# A helical minibinder against YgiN

Our target was the quinol monooxygenase YgiN: MNTSATERFVSLVGTYEIDPLDAAAFARIATASVDQIAGKPGCLYYSASQDLKQANVFHLTEGWATQEALDAHLSSPDFLTMLEQAFTLRIVRRDIYVSESAGRTLLG

We started from this 82-residue minibinder: MSFSLKFLKRFKEFFEEFSEIYYDNPEFREEVKKHRKKFFKKVKEAEKKYPKDRKKQIKFVLLAFNSFVNSLLKLIKEYKKQ

Modelled complex:
């Protein structure tokens, strides 16, 4: 079951500003991250987007059913390998916000 | 504060220095790989040590991960002395 959670879950929103010369490479890494991560145990959603007004800005939105699932993901070999690939690029700014959500309801 | 929140906060604190050194220095990247490989061995060790206890596996991995992060911070300090 991969529907909305009726209990608390952890939400992450990350914004990455990349040097324009490295933006295409970052987009490829972010695309691959979606394929690898969305199927992990406890992942409710995982999305990577390119900002419509700034092509060198990317947004990652993630939902994790439990803190344990998120912890396992952030310390996983496959995630750390991908993160290391991203650090070969010039990352100008990185903002990560984490929230505990009481739940979510699909409205549309 | 959970481990992942502590990790994200610690990473934010050293992010700019790590990112800049990593981007500019192939030797630094190779040193990071050495520490990452040591950590990956610990992940495999946890699976062998606690094959039926996922919570103990995660706890073992998270402690090893903290040591890995500490090693990276030490490496950053060494490169800044150059």
């Amino acid at each position: 079951m991969n529907t909305s959670a009726t209990e608390r879950f952890v939400s992450l929103v990350g914004t990455y500003e990349i040097d324009p010369l490295d933006a295409a490479a970052f987009a490829r890494i972010a695309t691959a991250s979606v394929d690898q991560i969305a199927g992990k145990p406890g992942c409710l959603y995982y999305s990577a987007s390119q900002d419509l007004k700034q092509a060198n800005v990317f947004h990652l939105t993630e939902g994790w059913a439990t803190q344990e699932a998120l912890d396992a993901h952030l310390s996983s070999p496959d995630f750390l390998t991908m993160l290391e690939q991203a650090f070969t690029l010039r990352i100008v700014r990185r903002d990560i916000y984490v929230s505990e959500s009481a739940g979510r309801t699909l409205l549309g | 504060m959970s481990f992942s929140l502590k990790f994200l906060k610690r990473f934010k604190e050293f992010f700019e220095e790590f990112s800049e050194i990593y981007y500019d220095n192939p030797e630094f990247r190779e040193e990071v790989k050495k520490h990452r490989k040591k950590f990956f061995k610990k992940v495999k060790e946890a699976e062998k040590k606690y094959p039926k206890d996922r919570k103990k596996q995660i706890k073992f991995v998270l402690l090893a991960f903290n040591s890995f992060v500490n090693s990276l911070l030490k490496l950053i300090k060494e490169y800044k002395k150059q």

The binder laid three helices across a mixed surface. There the target offered the nonpolar Pro77, Leu80, Phe87 and Ile91, the acidic Glu68, Asp71 and Glu84, and the basic Arg90 and Arg94. Every structure and outcome here was computed, with a prediction standing in for an assay. Each variant was compared with the best design so far, the parent sequence.

## Along the target's helices

We began with S4A, Y22E and F40L. Binder Ser4 had hydrogen-bonded to target Gln67 and Asp71, and Tyr22 to Glu84, while Phe40 rested on Pro77. Here's what the mutations did: they sharply lowered predicted affinity. No reliable binding mode emerged, perhaps because hydrogen bonds were removed and a new acid faced target Glu84.

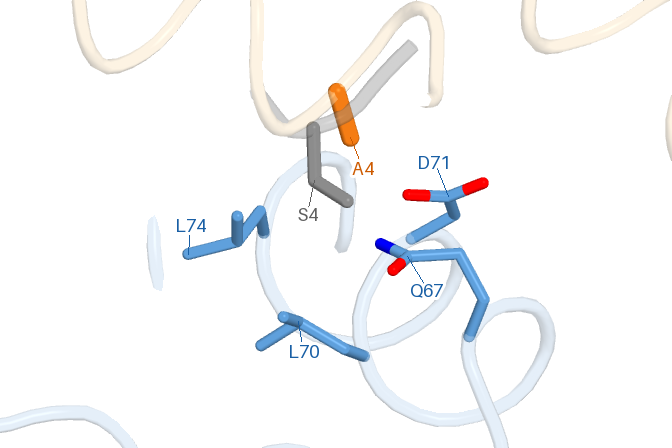
S4A on the parent's pose near target Gln67 and Asp71, with the old side chain gray, the new orange and target residues blue. Dashes in these pictures mark polar contacts in a single prediction; the discussion ignores those that don't recur across predictions.

Next came Y23F, F40N and V61I. Binder Tyr23 had lain against target Thr88, Leu89 and Arg90, Phe40 had met Pro77, and Val61 had grazed Ser75. Through these mutations, modelled affinity fell. Binder Phe23 kept the loop contacts and Ile61 took over Pro77 from Asn40, but the binder shifted and lost its Tyr22 hydrogen bond, a possible cause.

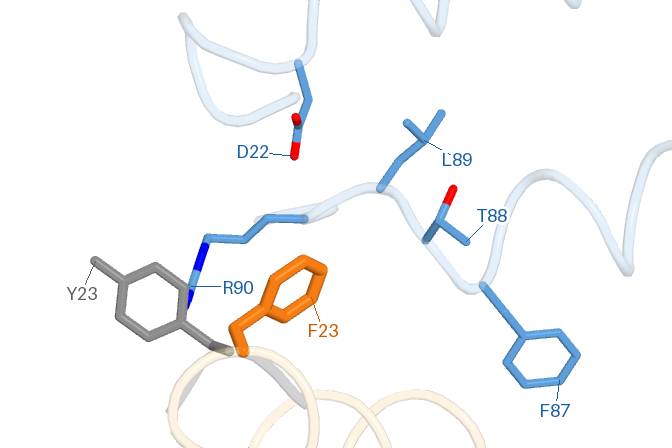
Y23F near target Thr88, Leu89 and Arg90, with the old binder superimposed on the new pose.

L8F, F18K and L62V altered residues that had, respectively, brushed target Leu12, leaned on Phe87 and met Asp71. The prediction classed this variant as strongly affinity-reducing. Its placement was uncertain, but a charged lysine plausibly made a poor partner for the target's aromatic ring.

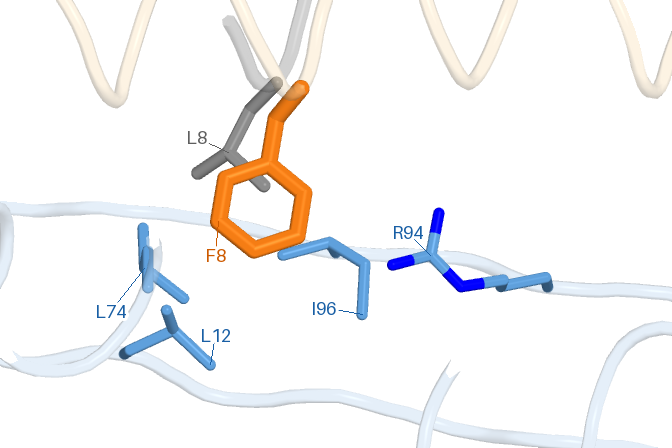
L8F beside target Leu12, Leu74, Arg94 and Ile96.

F68Y added a hydroxyl to binder Phe68, which had no lasting target contact. Here's what that did: computed affinity dropped steeply. Binder Tyr68 hydrogen-bonded to target Glu84, the pose moved, and binder Tyr22 lost its own bond to that acid. In this background, the two tyrosines may have competed.

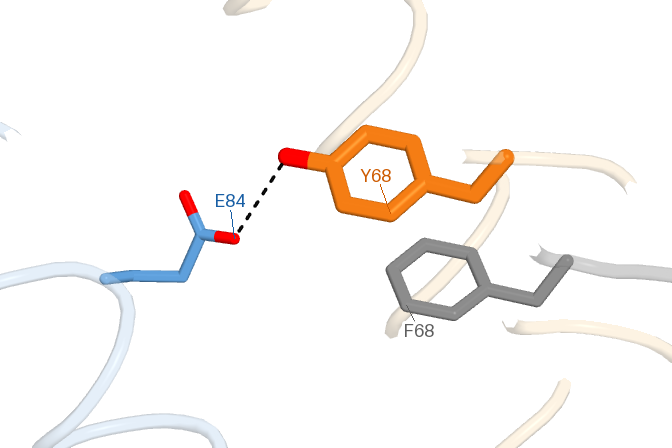
F68Y beside target Glu84.

## Phe87 and the neighbouring target loop

Consider F15L, S19D and R36L. Binder Phe15 had nestled among target Phe87, Ile91 and Arg94, Ser19 had touched Phe87, and Arg36 had formed a salt bridge with Glu84. With these changes, expected affinity plunged, and no convincing complex formed. Losing a ring and a charge pair, while placing an acid beside a nonpolar patch, could all have contributed.

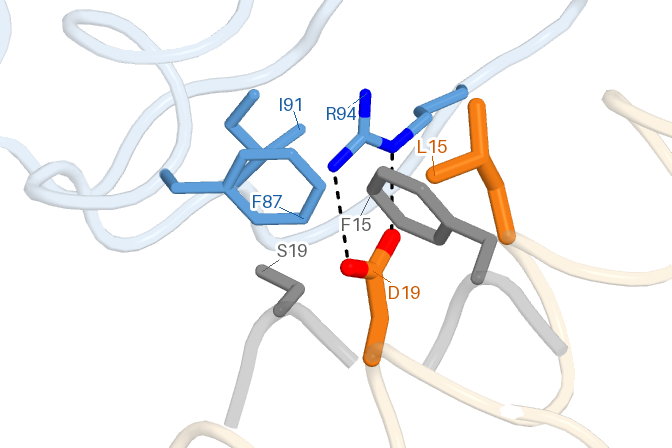
F15L and S19D near target Phe87, Ile91 and Arg94.

S4A, Y23D and F65Y changed the serine bonded to target Gln67 and Asp71, the tyrosine on the target loop, and a ring against target Ser75 and Leu80. The computed verdict was strongly affinity-reducing. There was no dependable pose whose contacts could explain why.

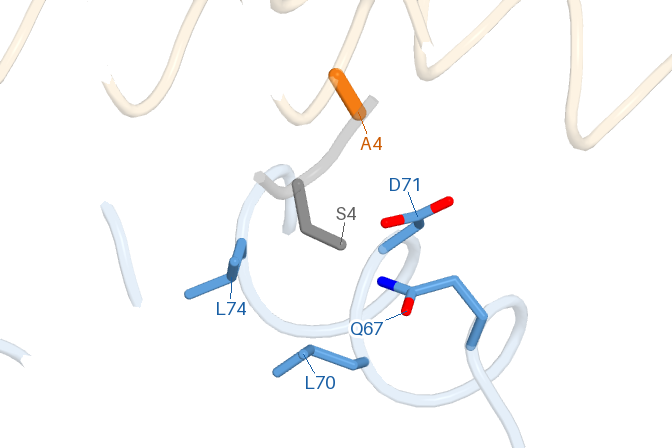
S4A on the parent's pose near target Gln67, Leu70 and Asp71.

Then came L5M, Y22H and R29I. Binder Leu5 had touched target Val98, Tyr22 had spanned Glu84 and Phe87, and Arg29 had skimmed Thr88. What did they do? They greatly lowered predicted affinity. The binder found no clear placement, leaving the cause unresolved.

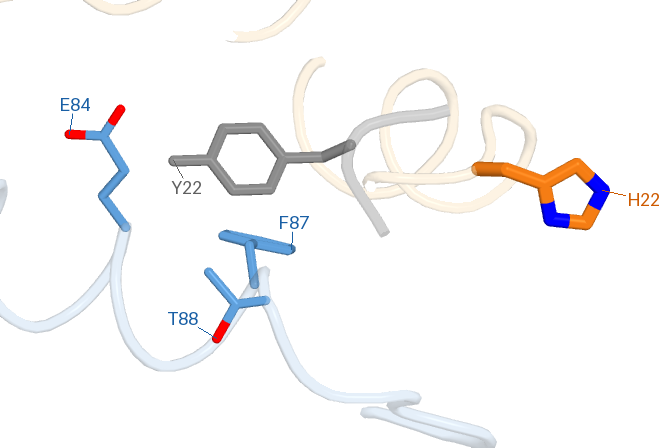
Y22H on the parent's pose near target Glu84, Phe87 and Thr88.

S4T, Y23R and F68Y revisited the binder's hydrogen-bonding Ser4, loop-facing Tyr23 and unengaged Phe68. Through this combination, predicted affinity rose, and all three mutations entered the parent sequence. Binder Thr4 sat against target Asp71 and Leu74, Arg23 held the loop despite the like charge of Arg90, and Tyr68 merely brushed Leu80. Since F68Y alone had hurt, one or both companions apparently changed how it was accommodated.

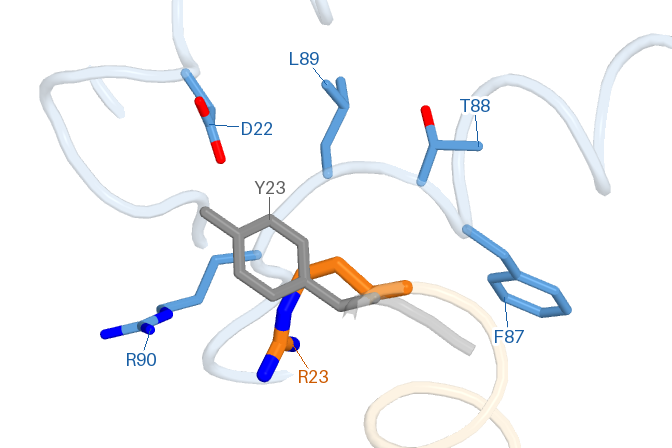
Y23R beside target Thr88, Leu89 and Arg90.

From there we had F3V, S19T and R23Q. Binder Phe3 now lacked a stable contact, Ser19 grazed target Phe87 and Leu89, and Arg23 lined the loop. This variant was predicted to be strongly affinity-reducing, with no trustworthy pose. Removing the like-charge pair evidently did not suffice, and the shorter glutamine may have covered the loop less well.

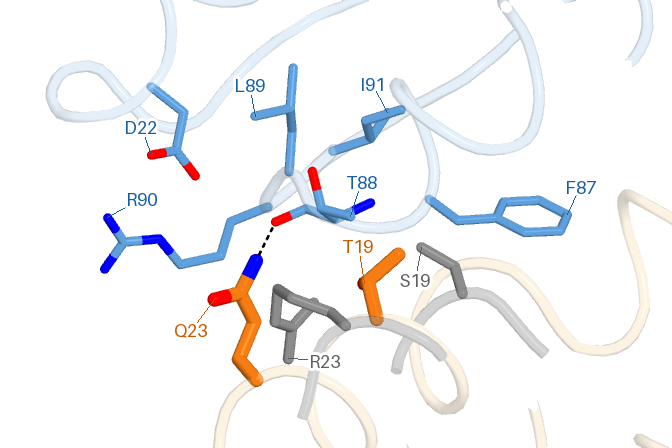
R23Q and S19T near target Phe87, Leu89 and Arg90.

F15D, S19F and K55R replaced the ring among target Phe87, Ile91 and Arg94, the serine nearby, and a lysine just reaching target Glu68. Here's their effect: modelled affinity fell a long way. Binder Phe19 reached target Ile91, but Asp15 and Arg55 held no lasting contacts. A short, charged aspartate probably could not replace phenylalanine's broad nonpolar face.

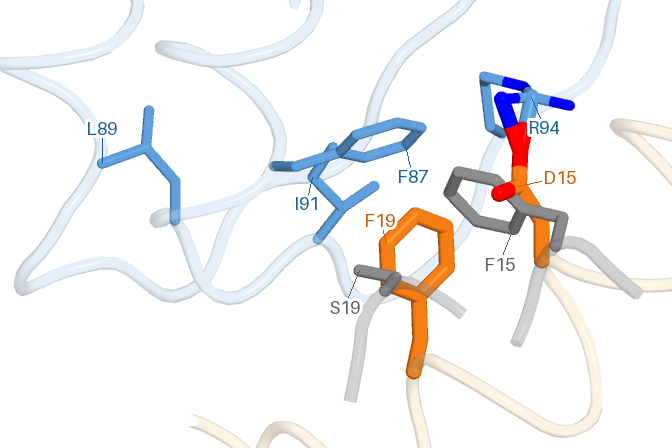
F15D and S19F near target Phe87, Ile91 and Arg94.

## Between target Glu84 and Pro77

In F3L, F11Y and Y22E, neither binder phenylalanine had a persistent contact in the parent sequence, whereas Tyr22 engaged target Glu84 and Phe87. With these mutations, computed affinity fell sharply, and no credible pose appeared. As with the earlier Y22E variant, repulsion from target Glu84 was a reasonable suspect.

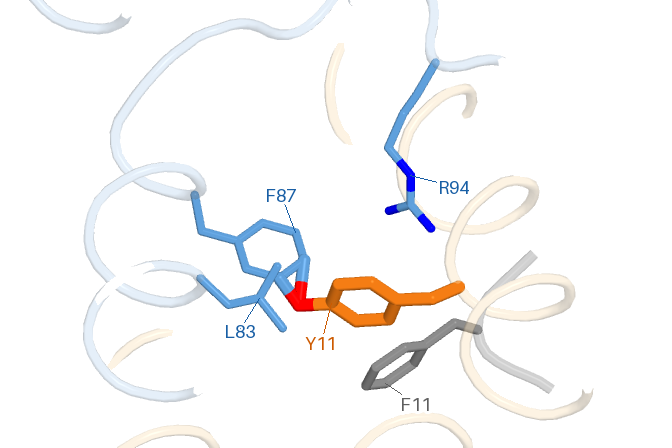
F11Y beside target Leu83, Phe87 and Arg94.

F3L, Y22M and L62A changed the binder's unengaged Phe3, that same tyrosine, and a leucine against target Asp71. The predicted class was strongly affinity-reducing. Binder Met22 still touched target Glu84 and Phe87, without the hydrogen bond, while Ala62 lost contact and Val43 left Pro77. Shrinking binder Leu62 may have loosened the helices' support, though it was never tested alone.

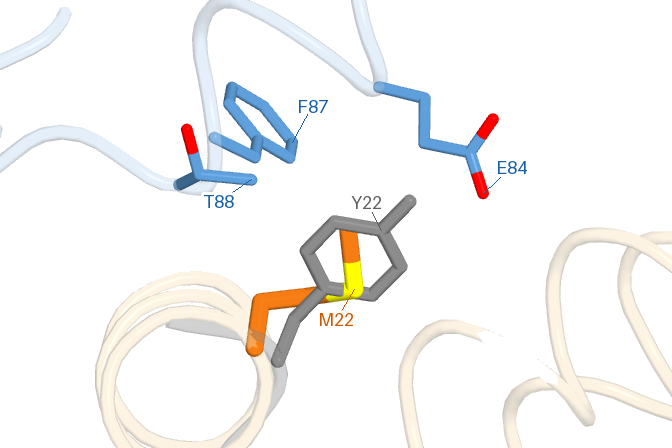
Y22M beside target Glu84, Phe87 and Thr88.

F15I, Y22Q and F40S replaced three rings, whose target partners had included Arg94, Glu84 and Pro77, respectively. Here's what happened: expected affinity dropped heavily. In a shifted pose, binder Ile15 kept target Phe87 and Ile91 but lost Arg94, Gln22 only skimmed Phe87 and Thr88, and Ser40 disengaged. Together, the mutations probably removed too much packing surface.

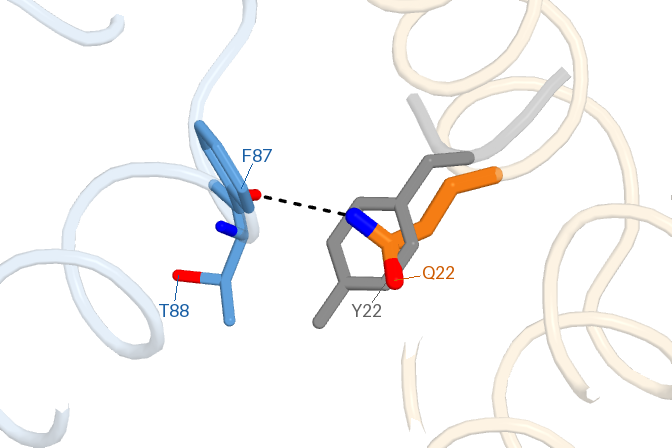
Y22Q near target Phe87 and Thr88, with the old binder superimposed on the new pose.

F40A, by itself, trimmed the ring on target Pro77 to a methyl group. Through this mutation, modelled affinity rose, and it joined the parent sequence. Binder Ala40 still touched the proline, Val32 reached target Glu84, and Ser2 hydrogen-bonded to Gln67, although Tyr22 lost its hydrogen bond and Leu62 left Asp71. A small nonpolar group may have let the helix settle more comfortably.

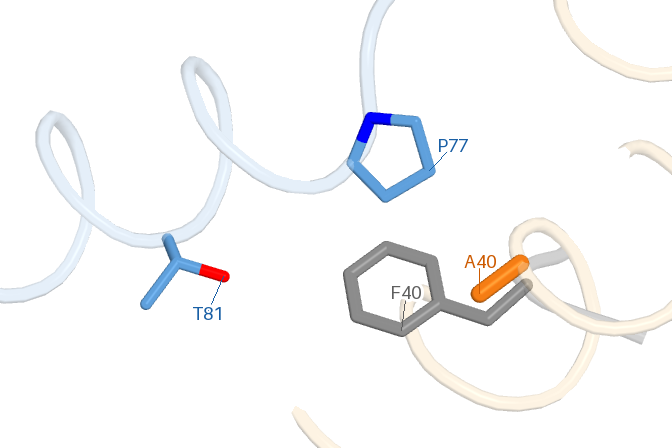
F40A beside target Pro77 and Thr81.

Y22M, F39Y and L73I followed. Binder Tyr22 had rested on target Glu84, Phe87 and Thr88, and Phe39 on Ser75, Pro77 and Leu80, while Leu73 had no regular partner. The prediction classed this variant as affinity-enhancing, and it became the parent sequence. Binder Met22 retained target Glu84 and Phe87, and Ile73 stayed unengaged. Binder Tyr39 kept the ring's contacts and added a hydrogen bond to the backbone of target Ser75, a plausible source of the gain, though no variant isolated it.

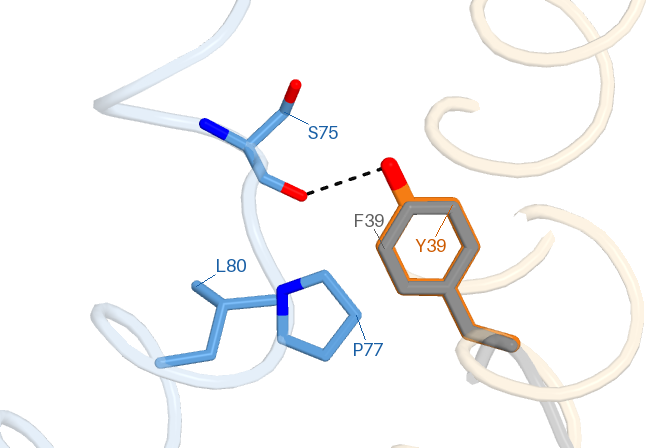
F39Y beside target Ser75, Pro77 and Leu80.

## Around target Glu68 and Val98

I58H replaced an isoleucine lying against target Glu68. Here's what it did: it left predicted affinity about the same, and the parent sequence was kept. Binder His58 made no stable contact, suggesting that this spot contributed little.

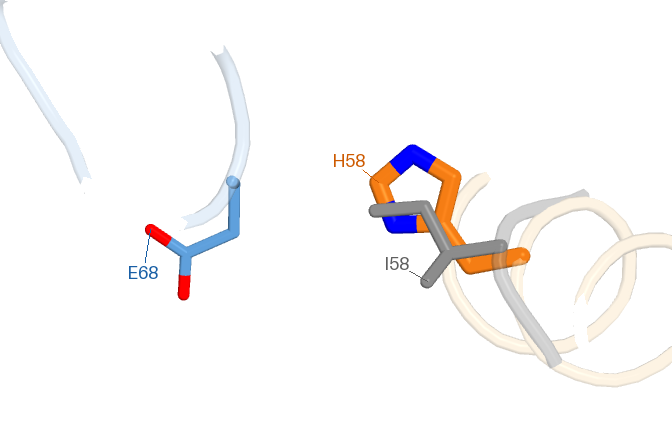
I58H beside target Glu68.

L5M, F18I and I58H changed the partners of target Val98, Phe87 and Glu68. With these mutations, computed affinity fell. Binder Met5 and Ile18 kept their partners, but His58 did not, and Ser2, Arg29 and Tyr39 each lost some packing. Because I58H alone was roughly neutral, the other mutations were likelier causes, perhaps through lost ring-to-ring packing on target Phe87.

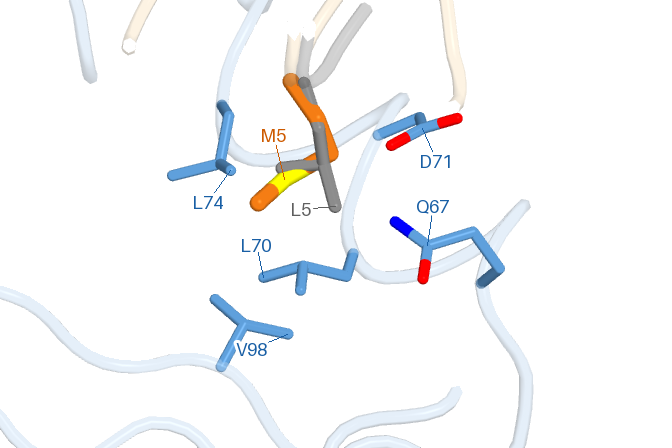
L5M near target Leu70, Leu74 and Val98.

## The whole interface

The best design carried S4T, Y22M, Y23R, F39Y, F40A, F68Y and L73I, and was predicted to bind far better than the start: MSFTLKFLKRFKEFFEEFSEIMRDNPEFREEVKKHRKKYAKKVKEAEKKYPKDRKKQIKFVLLAFNSYVNSLIKLIKEYKKQ

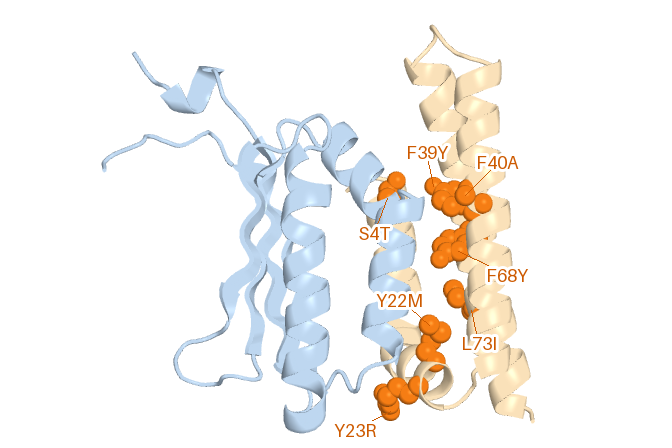
The final complex, with the target pale blue, the binder pale orange and mutated side chains as orange spheres.

So what did this target want? Around its Phe87, the predictions favored broad nonpolar surfaces: binder Phe15 and Phe18, with methionine or tyrosine at 22. They favored designs that kept binder Arg36 paired with target Glu84 and a long side chain, such as Arg23, along the loop. Around target Ser75, Pro77 and Leu80, they favored the binder's aromatic Tyr39 and Phe65 alongside a small Ala40, the only gain traced to a single mutation.

The predictions disfavored variants with charges at binder positions 15, 18 or 19, acids at 22 or 23, or a smaller residue at 62, although each of those changes came with others. And binder Tyr68 called for caution: it was harmful alone, yet belonged to a favored combination.